The target is a redoxin domain-containing protein from a Thermoleophilia bacterium. Its binding site is made largely of loops, flanked by short stretches of helix.

Target sequence: MALTVGDKAPDFTLKSNAQEEVTLSQELTKGPVVLAFFPLAFSGVCTKQFTDMGRDVDAWSENGARVFGVSVDHAYSLDAFAKSVGAEGITFLSDFQPRGEVAKKYGVFLDGPGITTRAMFVIDQGGKITHAEAMDAPPDMPDVEAARAAACAL

Starting binder sequence: SEEERLREEAREIFEIAFNELEDFLILSSEEVRRAAFEDYFELFFINYKELGEEKALENLKKWIKNT

Predicted complex (target, then binder):
Amino acid sequence: MALTVGDKAPDFTLKSNAQEEVTLSQELTKGPVVLAFFPLAFSGVCTKQFTDMGRDVDAWSENGARVFGVSVDHAYSLDAFAKSVGAEGITFLSDFQPRGEVAKKYGVFLDGPGITTRAMFVIDQGGKITHAEAMDAPPDMPDVEAARAAACAL
Amino acid sequence: SEEERLREEAREIFEIAFNELEDFLILSSEEVRRAAFEDYFELFFINYKELGEEKALENLKKWIKNT
Repeated sequence: MALTVGDKAPDFTLKSNAQEEVTLSQELTKGPVVLAFFPLAFSGVCTKQFTDMGRDVDAWSENGARVFGVSVDHAYSLDAFAKSVGAEGITFLSDFQPRGEVAKKYGVFLDGPGITTRAMFVIDQGGKITHAEAMDAPPDMPDVEAARAAACAL
Repeated sequence: SEEERLREEAREIFEIAFNELEDFLILSSEEVRRAAFEDYFELFFINYKELGEEKALENLKKWIKNT
């Protein structure tokens, strides 16, 4: 079951599209974190989502929040994706191996198709989830604006 | 090796399906297309080994059309 507001965000370390390790607890020392889980790079809905979010990235950072996109794609593919959609300021994290391990901790992994559903989590510096929306079906888009408002309120 | 043989079999199956489905993806260049091909193949191959050809193809179609 997907995590909800008030839950402690599970810690993790994932490789980014820049081939660097990113640890949630370390990032939380710097500011709030937004996690945007998505099914797969290069698909139509995912491309639309991150083109739009990448365009608006400065609006997310008013309170020092950092935005991460998370999927089961491997890091090299995520780097190609990030460049193709022009998503400056968004770091993409590879939940590739073990496949979907972080998505499972957040309750957003779809075992049947073996991909992550689309979900948004906002996490304060104390590690508490302050906004959570996980879609039942991969084509469904979360309320990205509500997540941004939640991040800006921190 | 057996892994290499299975991978070659899976790649042949995958390539046919991917070529038929790729127009549903947003592939802005040949470089991006190549990256998408290898990415989706690795995910497909995991399913191929664990779930078999039929389910792996079913999932591939869902991935490309429904995300």

On the target, the site ran from P39 to T47 and included V72 to H74, S77, R99 and the loop around P113. The helical binder met it with a loop around I26, its second and third helices, and its terminal T67. Substitutions are always in the binder, and the partners they touch belong to the target. Every structure here, and every gain, loss or tie, was computed rather than measured.

The first design was I26->S. The loop isoleucine packed against the target's G44 and T47, and its backbone hydrogen-bonded to that of F42. Predicted binding was about the same, and the starting sequence remained the working design. Serine lost G44 but kept T47 and the backbone bond, which suggests that the main chain mattered more here than side-chain bulk.

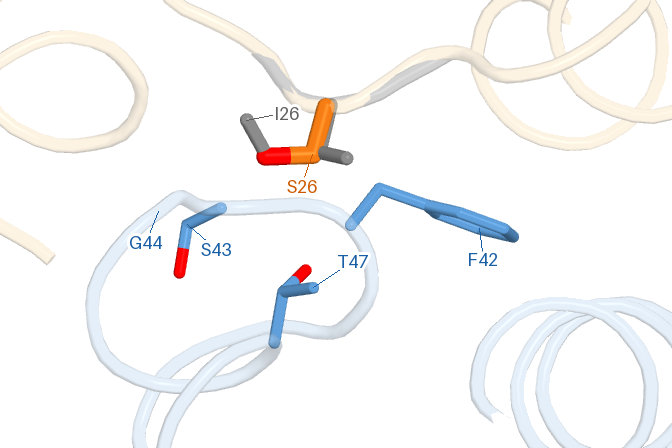
I26->S near the target's F42, S43, G44 and T47, with the old side chain in gray, the new one in orange and target residues in blue. Dashes in these pictures mark polar contacts in a single prediction; the text counts only contacts that most of the models share.

L25->W/I46->V changed a loop leucine resting on the target's S43 and a second-helix isoleucine resting on R99. The pair was computed to be unfavorable. The binder had no reliable placement, so neither the added bulk nor the shortened side chain could be singled out.

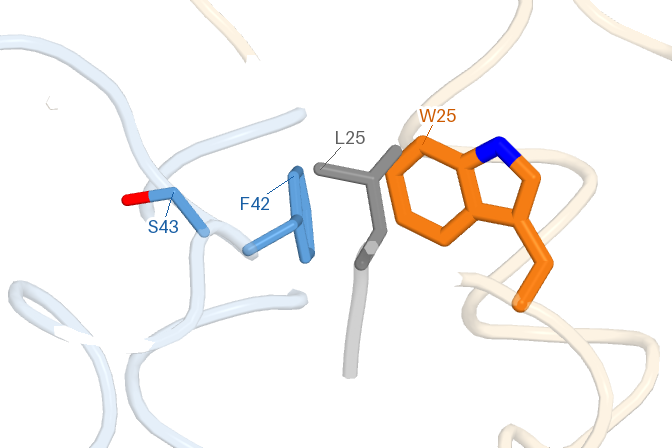
L25->W, overlaid on the earlier design's pose, beside the target's F42 and S43.

D39->A removed a second-helix aspartate that hydrogen-bonded to the target's S77 and the backbone of H74, while lying against the similarly charged D73. Predicted binding was weaker, and the model gave no dependable pose. Losing the polar contacts may have cost more than relieving the repulsion gained.

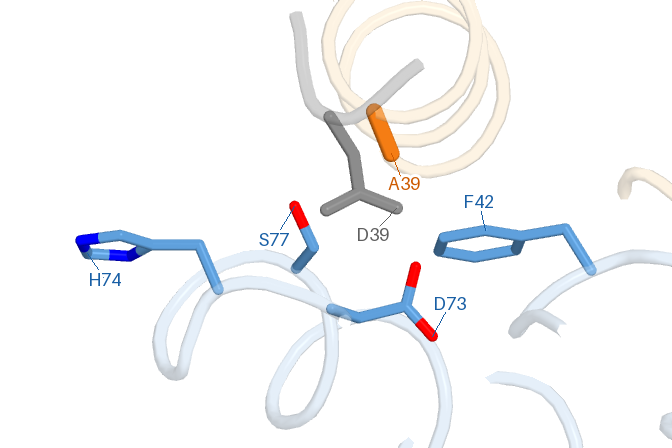
D39->A with the target's F42, D73, H74 and S77.

In F24->L/A36->I, the first-helix phenylalanine had only grazed the target's G44, and the second-helix alanine had sat against F42. The calculation disfavored this design and left its position uncertain. Isoleucine might have crowded F42, but the two substitutions were not separated.

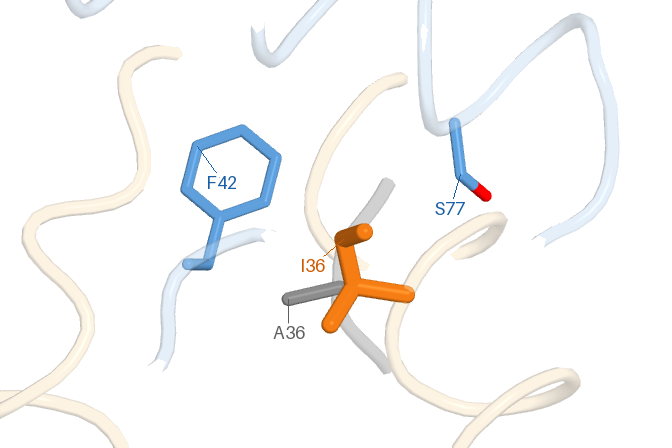
A36->I next to the target's F42 and S77.

L25->E/D39->I put a charge where leucine had touched the target's S43, and a hydrocarbon where aspartate had bonded to H74 and S77. Predicted binding was much weaker. No trustworthy pose emerged, though isoleucine's side chain could not have supplied the aspartate's hydrogen bonds.

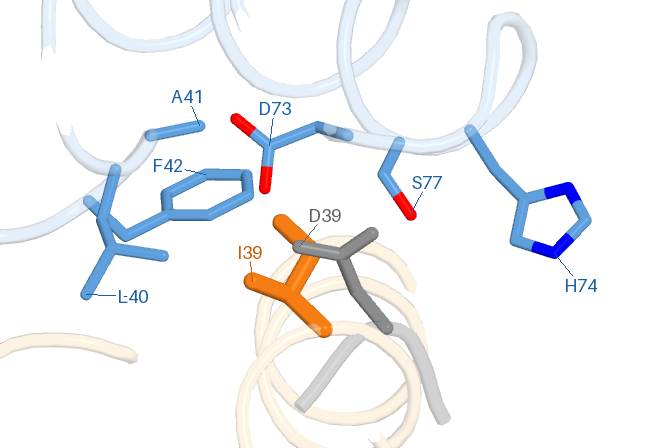
D39->I among the target's L40, A41, F42, D73, H74 and S77.

K55->R replaced a third-helix lysine that had no lasting contact with the target. It was predicted to be harmless but brought no gain, and was not kept. Arginine found no steady partner either. The binder's D39 lost its hydrogen bond to S77, so that bond alone was apparently not decisive.

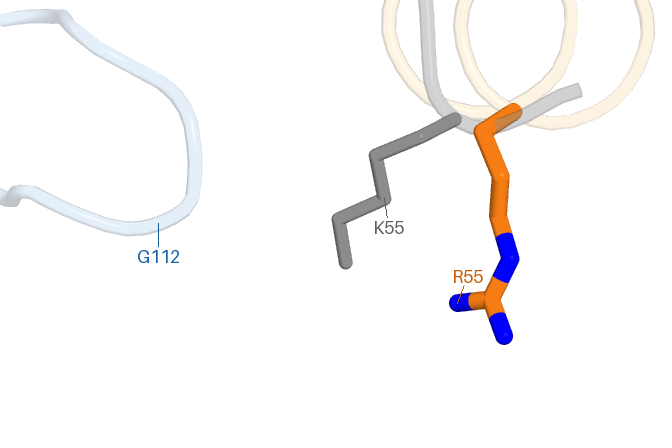
K55->R and the target's G112.

L25->I exchanged the leucine on the target's S43 for its isomer. The result was inferior by the score, with no convincing pose. Isoleucine branches closer to the backbone and may have suited the loop less well, but there were no contacts to confirm this.

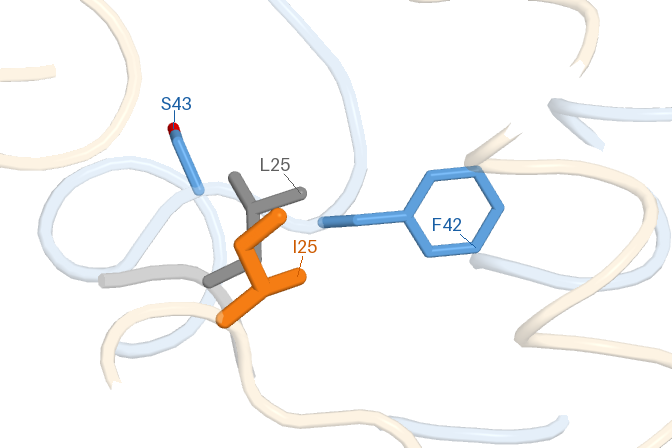
L25->I beside the target's F42 and S43.

D39->N turned the aspartate facing the target's D73, H74 and S77 into a neutral amide of similar shape. The substitution was predicted to be harmful. The model could not place this binder with confidence, leaving the cause open.

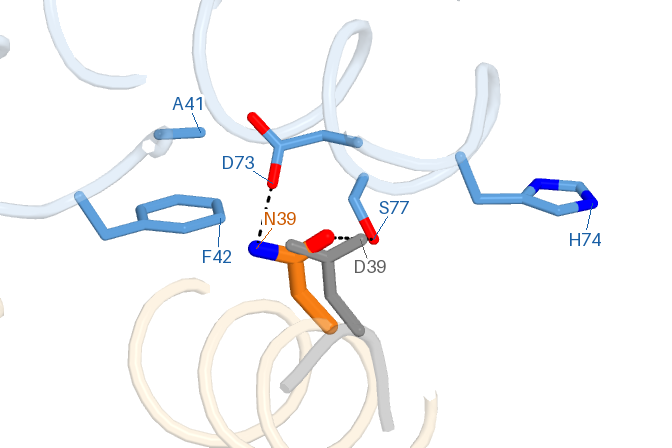
D39->N with the target's A41, F42, D73, H74 and S77.

K62->F replaced another third-helix lysine that lacked a steady partner. Predicted binding was stronger, and this became the working design. The phenylalanine packed against the target's P113 and P138. Proline rings offer good nonpolar surfaces for an aromatic side chain, so the gain probably came from covering a patch the lysine had left unused.

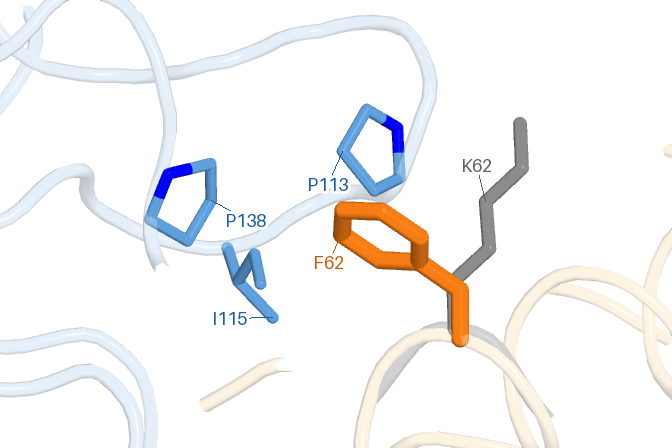
K62->F near the target's P113, I115 and P138.

F24->Y/L43->I added a hydroxyl to the ring that brushed the target's G44 and reshaped a second-helix leucine. In the working design, that leucine touched V72, F96 and R99, and its backbone hydrogen-bonded to R99. The calculation disfavored the pair. Tyrosine remained marginal, while isoleucine kept only the packing on R99. The binder's W63 gained packing on P113, and D39 lost its bond to S77. A poorer fit at position 43 was a plausible cause, though it was not isolated.

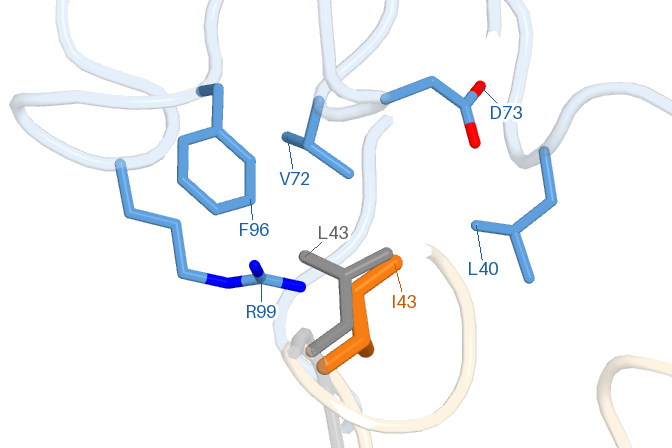
L43->I with the target's L40, V72, D73, F96 and R99.

D39->A/T67->A trimmed both the aspartate bonded to the target's H74 and S77 and the terminal threonine. That threonine packed on P39, hydrogen-bonded to S43, and used its backbone to bond with S43, V45, C46 and R118. Predicted binding was weaker. The binder's A39 touched only F42, and A67 lost the side-chain bond and the links to V45 and C46. The binder's I26 also lost its backbone bond to F42, suggesting a loosening that spread beyond the edited positions.

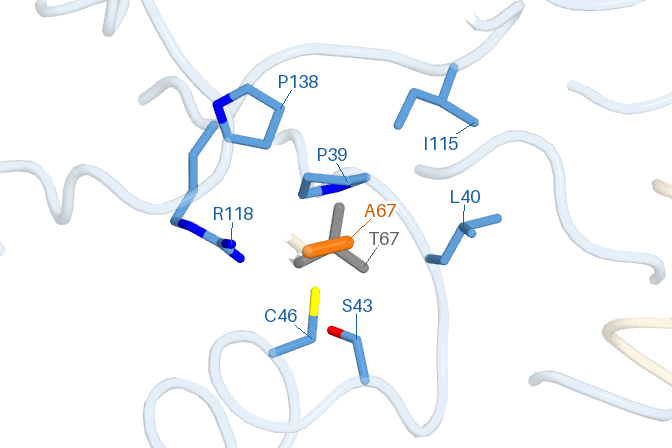
T67->A among the target's P39, L40, S43, C46, I115, R118 and P138.

D39->N was then tried with F62 in place, again replacing the aspartate beside the target's D73, H74 and S77. It was computed to be unfavorable. Asparagine hydrogen-bonded to D73 and S77 and touched F42, but lacked the bond to H74. Elsewhere, the binder's L25 left S43, I26 lost its bond to F42, and L43 left F96. An appealing local contact may have come at the expense of the wider fit.

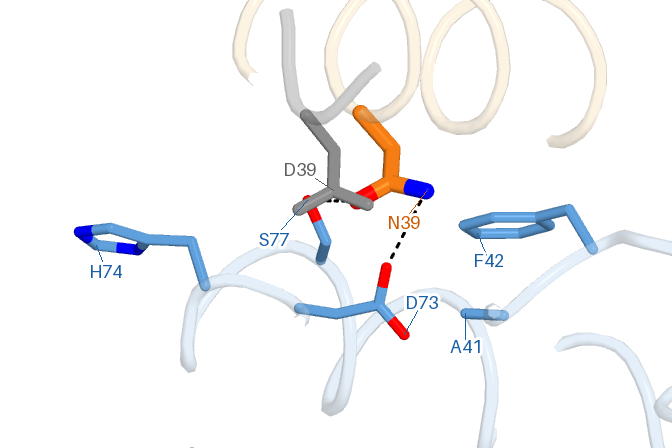
D39->N near the target's A41, F42, D73, H74 and S77.

V32->A/D39->E shortened a second-helix valine lying on the target's F42 and lengthened the aspartate bonded to H74 and S77. This design was far inferior by the score. Alanine still touched F42, and glutamate kept the aspartate's contacts while adding a further hydrogen bond to H74. The binder's L43 traded F96 for L40, hinting at a shifted helix, but the contacts did not explain so large a drop.

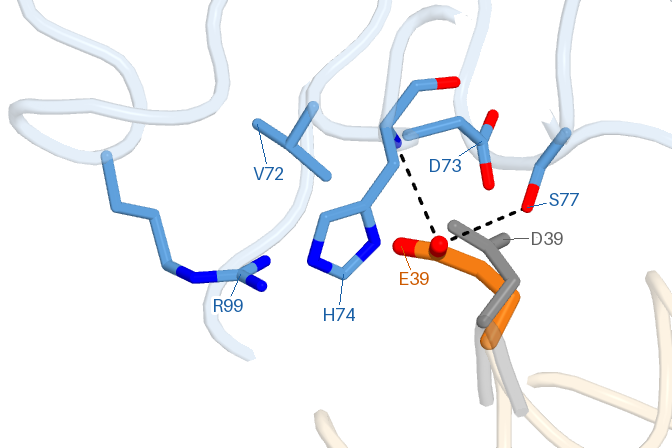
D39->E with the target's V72, D73, H74, S77 and R99.

D39->V placed a branched, nonpolar residue where aspartate had met the target's D73, H74 and S77. It was predicted to be very harmful, and no reliable pose was found. Valine cannot form side-chain hydrogen bonds and is less at home in a helix than most hydrophobic residues, either of which may have contributed.

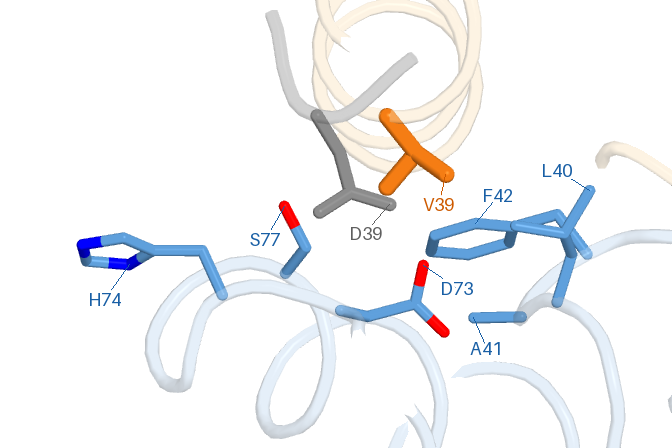
D39->V among the target's L40, A41, F42, D73, H74 and S77.

L43->W/T67->W enlarged the leucine on the target's V72, F96 and R99, along with the threonine bonded around S43 and C46. Predicted binding was much weaker. The binder's W43 abandoned the leucine's partners for L40, I115 and the backbone of P113. W67 reached P138 and G44 but lost C46 and R118. Meanwhile, the binder's F62 came off P113, and W63 lost L40 and its hydrogen bond to P113. The large rings seemed to displace existing contacts.

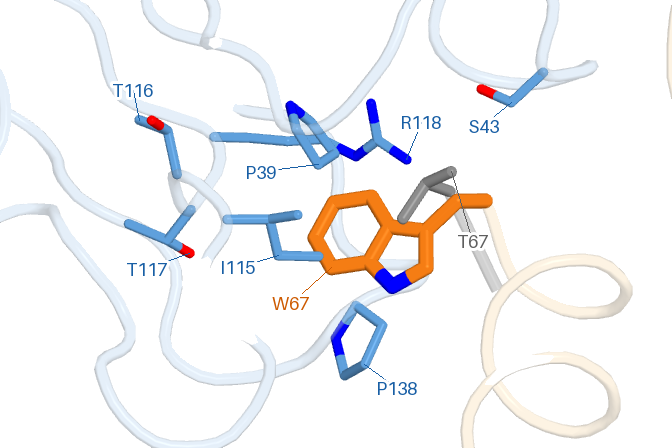
T67->W with the target's P39, S43, I115, T116, T117, R118 and P138.

I26->V/N47->D shortened the loop isoleucine on the target's G44 and T47 and put a negative charge on a second-helix asparagine that hydrogen-bonded to R99. The calculation strongly favored the pair, and both joined F62 in the working design. Valine lost G44 but kept T47 and the backbone bond to F42. Aspartate formed a salt bridge with R99, and the binder's F62 gained contact with I115. Since serine at position 26 had changed little, the salt bridge was the likelier source of the gain, although neither substitution was tested alone.

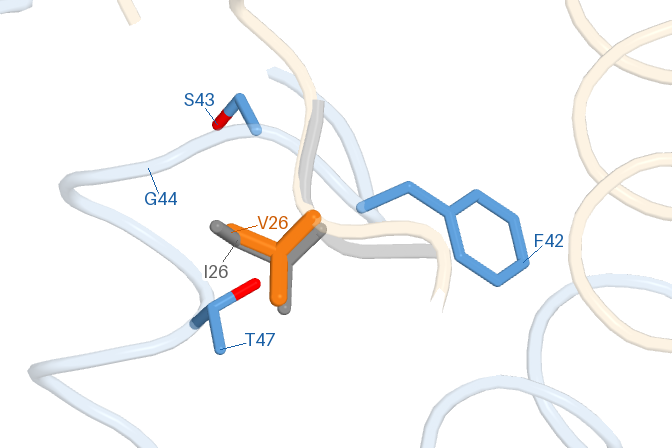
I26->V near the target's F42, S43, G44 and T47.

On this background, D39->N once more neutralized the aspartate next to the target's D73, H74 and S77. The design was inferior by the score. Asparagine hydrogen-bonded to D73, S77 and the backbone of H74, while the binder's N59 lost its bond to the backbone of G112. The local contacts did not account for the preference for aspartate.

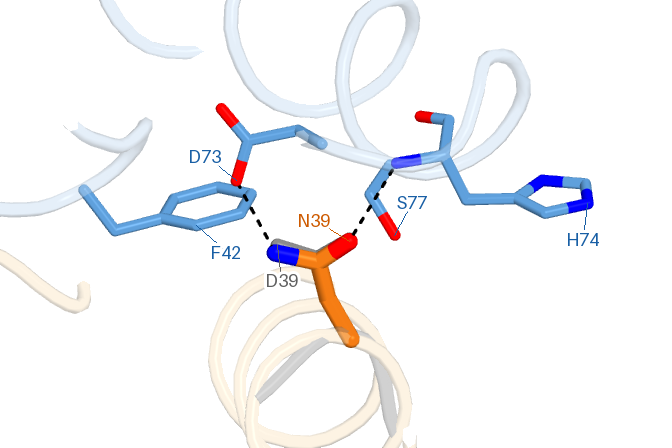
D39->N beside the target's F42, D73, H74 and S77.

The best design overall carried I26->V/N47->D/K62->F. Its predicted binding was much stronger than that of the starting design, and its interface was modelled with confidence.

Final binder sequence: SEEERLREEAREIFEIAFNELEDFLVLSSEEVRRAAFEDYFELFFIDYKELGEEKALENLKFWIKNT

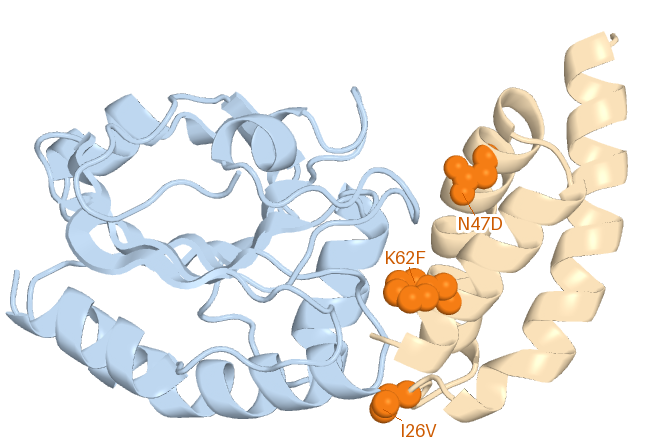
The whole final complex, with the target in pale blue, the binder in pale orange and the side chains that differ from the start as orange spheres.

For this target, the predictions favored an aromatic residue at binder position 62, covering the target's P113, I115 and P138 alongside the binder's W63. They also favored aspartate at 47 facing R99, introduced together with valine at 26. Position 26 tolerated smaller side chains, with its backbone still bonded to F42. Aspartate was preferred at 39, against H74 and S77, despite the nearby charge of D73: every design with a nonpolar, neutral or longer replacement fared worse.

The calculations also supported keeping leucine at 25 on S43. With less certainty, because their substitutions came in pairs, they favored valine at 32 and alanine at 36 on F42, leucine at 43 against V72, F96 and R99, and threonine at 67 bonded around S43 and C46. The changes to avoid, by these predictions, were replacing D39, reshaping L25, and forcing large rings into the already occupied sites at 43 and 67.